Mutations in a minibinder against nitrogen regulatory protein P-II

The target is nitrogen regulatory protein P-II from Pseudomonadota.

Target sequence: MNTGAPLTKVLVIICEEALEPLLSRDIVACGAKGYSVATVRGRGHRGVRDAQWLLSSNVRFEILCTPEEAQSIAEQVRGKYERNFGLVLFCMDASTLDGI

Starting binder sequence: MIKEVTLYVVLNEDVLKIIFDTGDDYKVLEVDAKKGEAIIVKDGKKLKGYQEDVEEYLGSSVEEILEEAKKANGKASLYGYLDEDKNKVYLER

Folding the sequences together gives this model.
């Protein structure tokens, strides 16, 4: 029984800055309790032509969520955006100070 | 037939990236204002066009949009309506 399952995942989404407003809305629409966003820069190992990762601003979303929420949000975001945007998605394990 | 649309505009050097957001769908345009060239991104495919095609679609000059983005540190939101039957956008402000 996972009613009220603990928030033990941080879903990380890294994408180009232009996508930030759309992802912000979609993450909330998928049921996320909240999220944080930071500007980041980095280098991807795929595609040299995607050098935006090297020299331009990207944003990193961090969503504290349940494992089920992480899966659902990731599926929605990838399905909607990955064809037109470069995305990096992964999860980290987390404990909250107020979680079980 | 008439939908609200939000345009999220990001300027990087002389290239405007514009995402048209109707809530249930989106489109992506890129305009290289220095070259007068445009790229329309649909379903992962890039279709080449010209700045004038974008201006006709928007009913507004790309220069005005570029200046708006410059004033806002390279990012701006524009609001308007999409007439799906005419395939045309009517920007507010």

All structures and outcomes described here are predictions of a structural model and have not been verified by measurement.

Mutant 1 changes the binder's I to V at position 19 and D to A at position 21. I19 rests on target A18, L22 and F85, while D21 touches target L22 and forms a salt bridge with R25. With these mutations, predicted binding comes out about equal to that of the starting design, which remains the baseline. The pose shifts, V19 leaves target A18 and the bridge disappears. New backbone hydrogen bonds to target R25 and K80 may compensate.

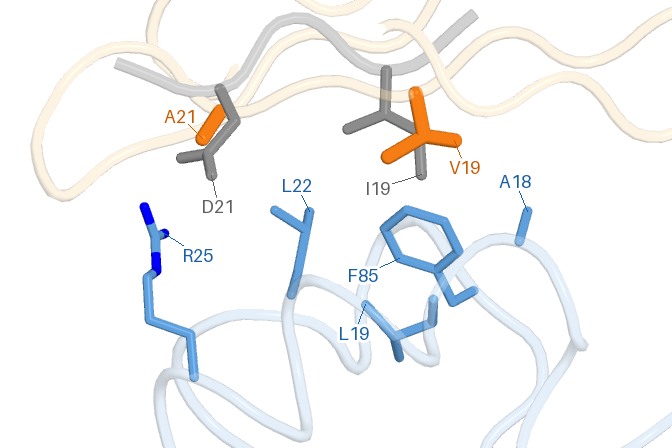
I to V at 19 and D to A at 21, with old side chains gray, new ones orange and target residues, including A18, L22, R25 and F85, blue. Throughout, dashed lines are the polar contacts of just the one model drawn; a bond that most other predictions lack is treated as absent in the text.

Mutant 2 changes K to W at position 17 and K to E at position 75. These lysines form salt bridges with target E16 and E17, respectively. Here the mutations sharply lower predicted binding. No reliable pose emerges, plausibly because an acidic patch loses both positive partners and faces an added negative charge.

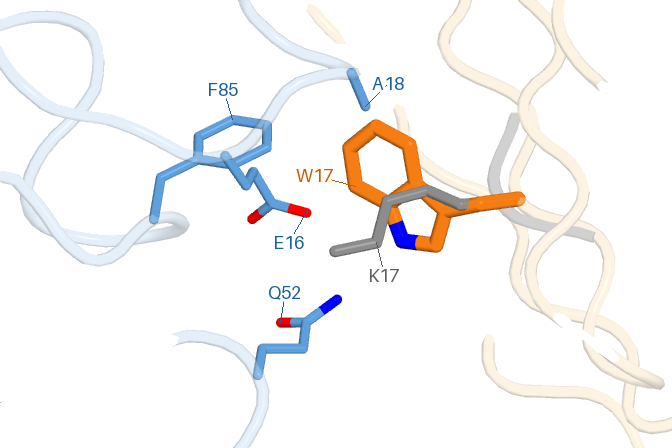
K to W at 17, overlaid on the earlier pose, near target E16 and A18.

Mutant 3 changes I to V at position 19, against target A18, L22 and F85, and K to H at position 46, which has no stable contact. Their predicted effect is to strengthen binding, and this becomes the baseline. V19 keeps those partners, H46 stays free, and binder V10 gains target E17. The contacts do not clearly explain the gain.

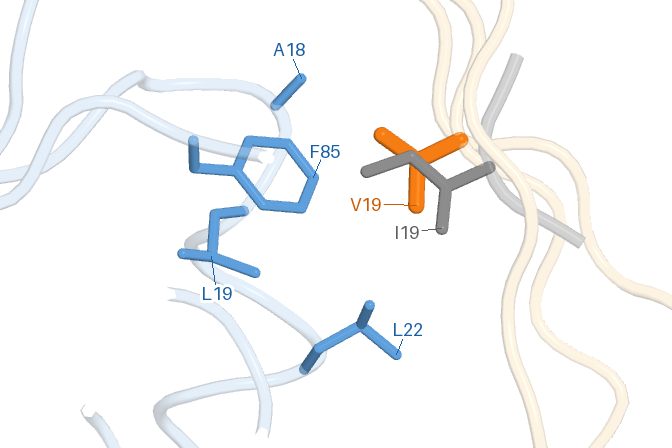
I to V at 19, near target A18, L22 and F85.

Mutant 4 changes G to S at position 44 and K to H at position 75. The loop backbone at G44 hydrogen-bonds to target N84, and K75 pairs with target E17 and E20. Predicted affinity turns out lower. The pose shifts and both new residues only graze the target. Mostly neutral histidine is probably a poor partner for the glutamates, and the loop may need glycine's flexibility.

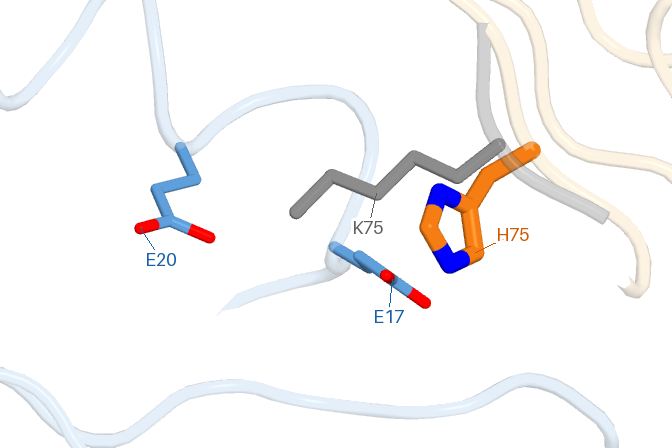
K to H at 75, near target E17 and E20.

Mutant 5 changes V to I at position 10, against target E17 and A18, and G to D at position 23, in a loop skimming target R25. This mutant is predicted to bind far less tightly than the baseline. I10 keeps its partners, but the pose shifts and D23 finds no lasting contact. Added bulk or an altered loop could be responsible.

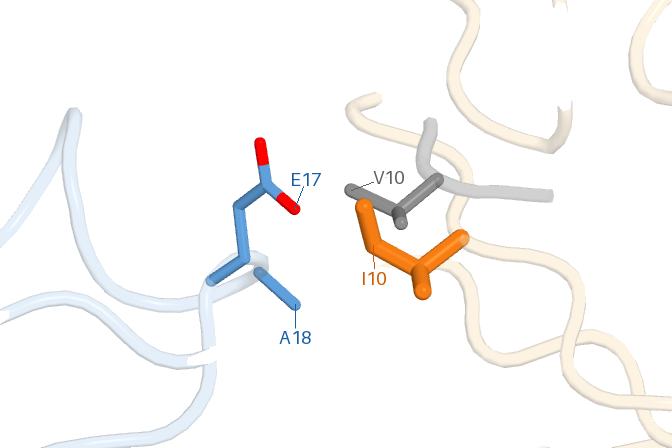
V to I at 10, near target E17 and A18.

Mutant 6 changes Y to M at position 8, against target P21 and L22, and V to E at position 41, against target N84. Relative to the baseline, it is expected to bind about the same, and it is not kept. In a shifted pose, M8 retains only target P21 and E41 hardly reaches N84. New contacts from binder K17, V28 and H46 to target N84 may offset the losses.

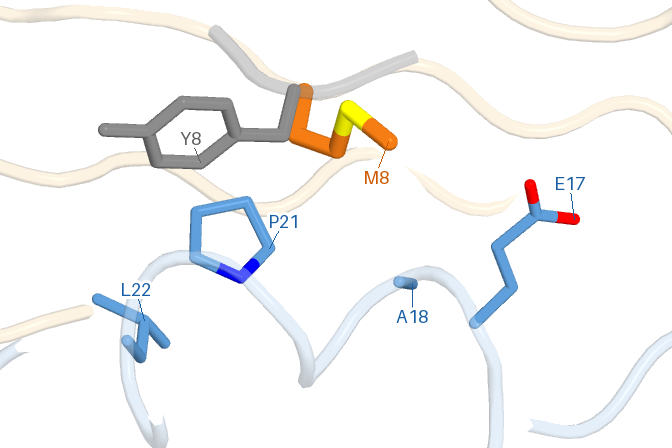
Y to M at 8, near target P21 and L22.

Mutant 7 changes Y to H at position 8, against target P21 and L22, and F to V at position 20, which lacks a regular partner. With this pair, modelled binding comes out stronger, and both are carried forward. H8 keeps the same partners and V20 gains none. A smaller ring may suit position 8, but the contacts leave the cause open.

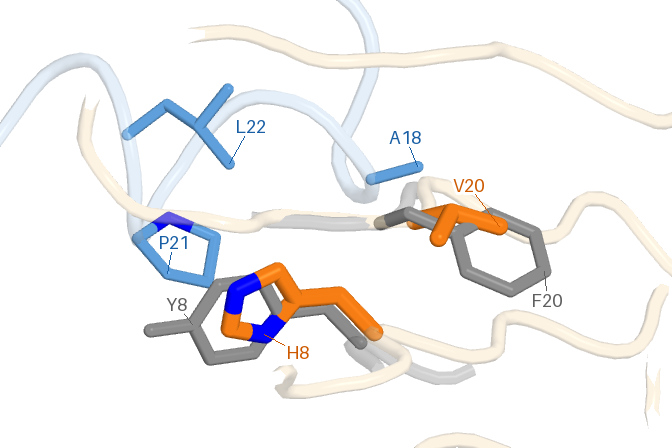
Y to H at 8 and F to V at 20, with target A18, P21 and L22.

Mutant 8 changes I to E at strand position 40 and G to V at loop position 49, neither in steady contact with the target. Here the mutations raise predicted binding, giving a new baseline. Neither new residue engages the target, and binder Y26 stops packing against target N84. The benefit may be indirect, through the binder's fold.

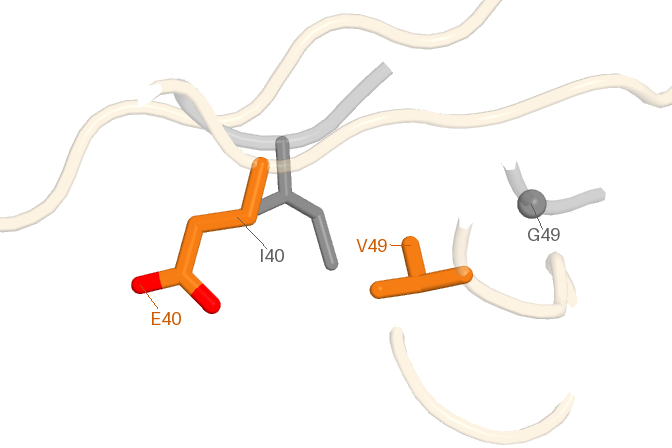
I to E at 40 and G to V at 49, with no target residue close enough to draw.

Mutant 9 changes V to M at position 10, against target E17 and A18, and G to H at position 44, hydrogen-bonded to target N84. Their computed effect is to weaken binding. M10 keeps its partners, H44 bonds to the backbone of target R83 instead, and binder V19 loses target A18. Larger residues may disturb the fit at either site.

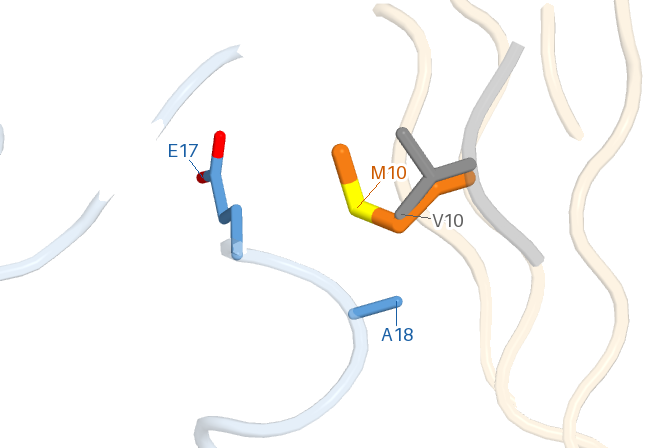
V to M at 10, near target E17 and A18.

Mutant 10 changes H to D at position 8, against target P21 and L22, and D to R at position 21, paired with target R25. Modelled affinity turns out lower. The salt bridge is gone, and binder D8 and V19 both lack contact with target L22. Aspartate probably suits this nonpolar patch poorly, while arginine brings like charge toward target R25.

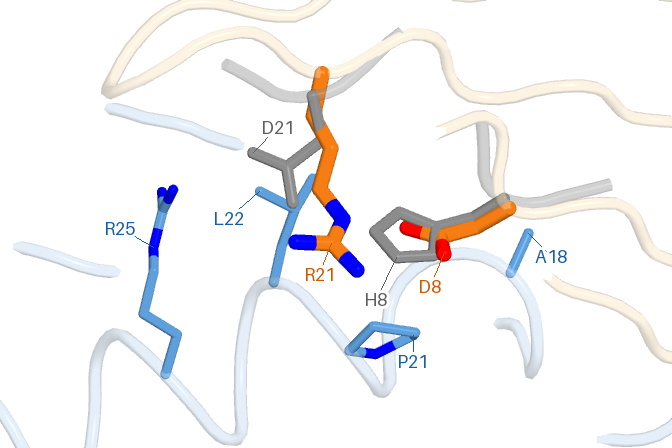
H to D at 8 and D to R at 21, near target P21, L22 and R25.

Mutant 11 changes G to Y at position 23, skimming target R25, and V to T at position 41, against target N84. This mutant is expected to bind much less tightly than the baseline. Y23 adds no real contact, T41 disengages, and the backbone at binder D43 and G44 loses its hydrogen bonds to target N84. Release of this loop may explain the drop.

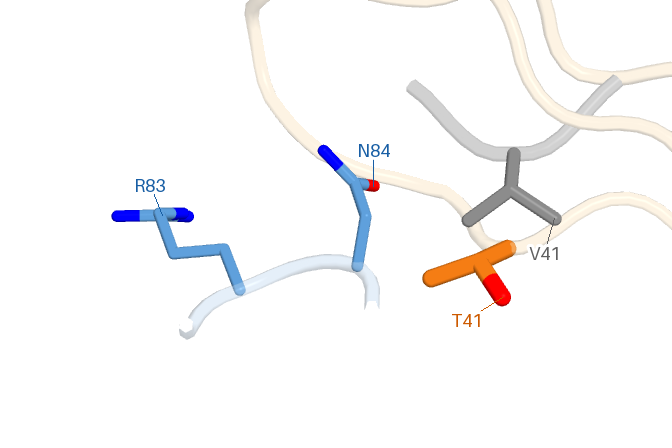
V to T at 41, near target R83 and N84.

Mutant 12 changes N to Y at position 12, lightly touching target S56, and G to W at position 44, bonded to target N84. Relative to the baseline, it is predicted to bind far worse. Y12 covers target L55 to S57 and W44 reaches target K80, but positions 41 and 44 lose target N84, and binder E30 approaches target E16. The added packing apparently cannot offset these losses and the charge repulsion.

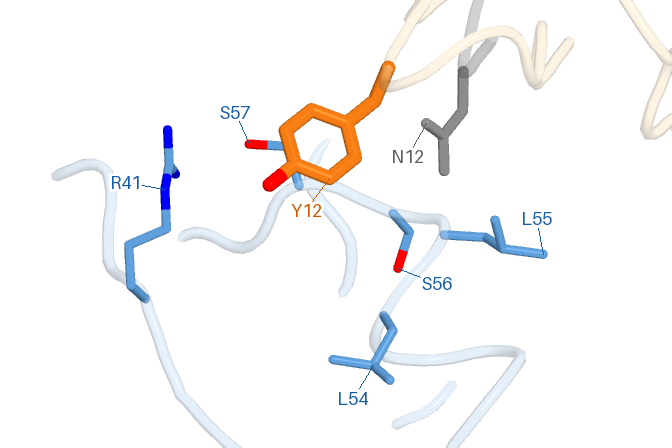
N to Y at 12, near target L55, S56 and S57.

Mutant 13 changes H to L at position 8, against target P21 and L22, and K to T at position 17, which pairs with target E16 and touches A18. With these mutations, predicted binding comes out far weaker. L8 keeps its partners, whereas T17 only brushes target A18 and binder V19 loses it. The missing salt bridge is the likelier cause.

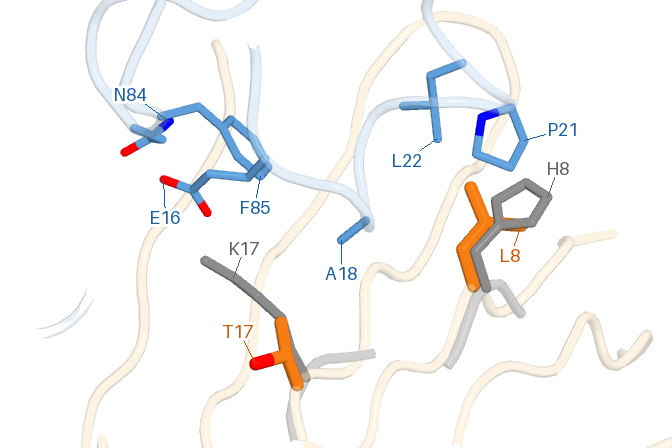
H to L at 8 and K to T at 17, near target E16, A18, P21 and L22.

Mutant 14 changes V to Y at position 10, against target E17 and A18, and K to Y at position 17, paired with target E16. Here the mutations greatly lower modelled binding. Y10 keeps its partners, but Y17 has none, and some contacts with target L22 and N84 lapse. Lost charge and added bulk probably outweigh a new salt bridge from binder D43 to target R83.

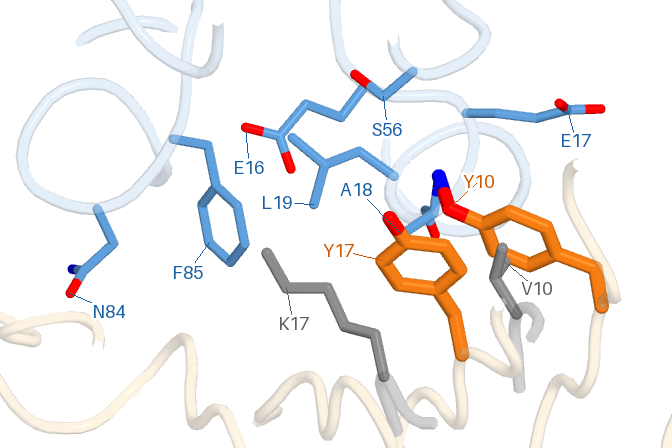
V to Y at 10 and K to Y at 17, near target E16, E17 and A18.

Mutant 15 changes V to M at position 19, against target A18, L22 and F85, and Y to R at position 26. Y26 lies among target L22, K80, Y81 and F85, hydrogen-bonding to N84 and the K80 backbone. The predicted effect is to weaken binding severely. No dependable pose is found, possibly because this largely nonpolar site tolerates charge or extra length poorly.

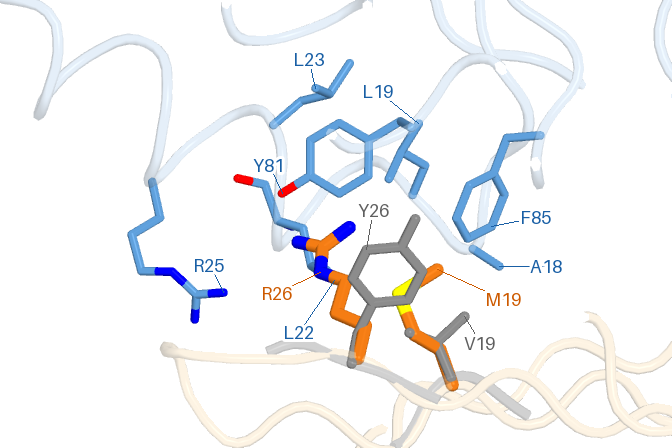
V to M at 19 and Y to R at 26, overlaid on the earlier pose, near target L22, Y81 and F85.

Mutant 16 changes Y to E at position 26, in that same site, and D to H at position 43, whose backbone bonds to target N84. Computed affinity turns out far lower. The binder again cannot be placed reliably. Loss of the tyrosine is the likely cause both here and in mutant 15, though neither mutant isolates it.

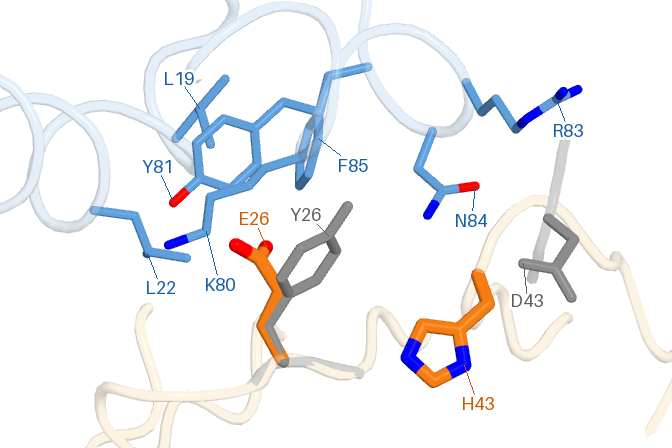
Y to E at 26 and D to H at 43, overlaid on the earlier pose, near target Y81, N84 and F85.

Mutant 17 changes D to L at position 21 and K to Q at position 75, the salt-bridge partners of target R25 and E20, respectively. This mutant is predicted to bind less tightly than the baseline. In a different pose, L21 lies against target A18, L19, L22 and F85, and Q75 is free. The hydrophobic packing seems not to replace the charge pairs.

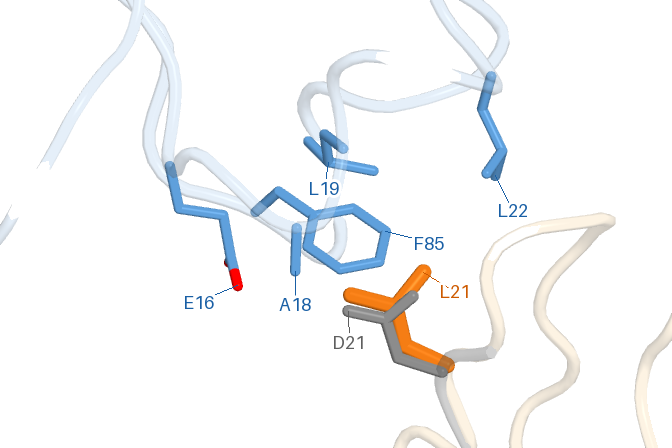
D to L at 21, with the old binder overlaid on the new pose, near target A18, L19, L22 and F85.

The best design is mutant 8, which also carries the mutations of mutants 3 and 7. It is predicted to bind far better than the starting design, with a confidently modelled interface.

Final binder sequence: MIKEVTLHVVLNEDVLKIVVDTGDDYKVLEVDAKKGEAIEVKDGKHLKVYQEDVEEYLGSSVEEILEEAKKANGKASLYGYLDEDKNKVYLER

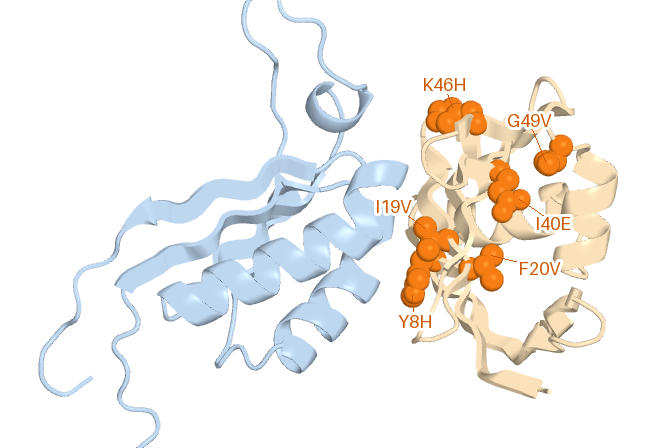
The final complex, with the target pale blue, the binder pale orange and side chains that differ from the start as orange spheres.

The predictions favor a binder whose strands cover target A18, P21, L22 and F85 with compact side chains: histidine at 8 and valines at 10, 19 and 28. Tyrosine at 26 supplies both aromatic packing and hydrogen bonds. Around this core they favor complementary charges, with lysine at 17 for target E16, lysine at 75 for target E17 and E20, and aspartate at 21 for target R25. Valine at 41 and the loop backbone at D43 and G44 hold target N84.

Because the mutations come in pairs, these individual preferences are inferences. The predictions argue against removing the salt bridges, putting a charge at 26, enlarging position 10 or replacing the glycines at 23 and 44. The predicted gains come with modest trimming at the interface and changes outside it, leaving the main contacts in place.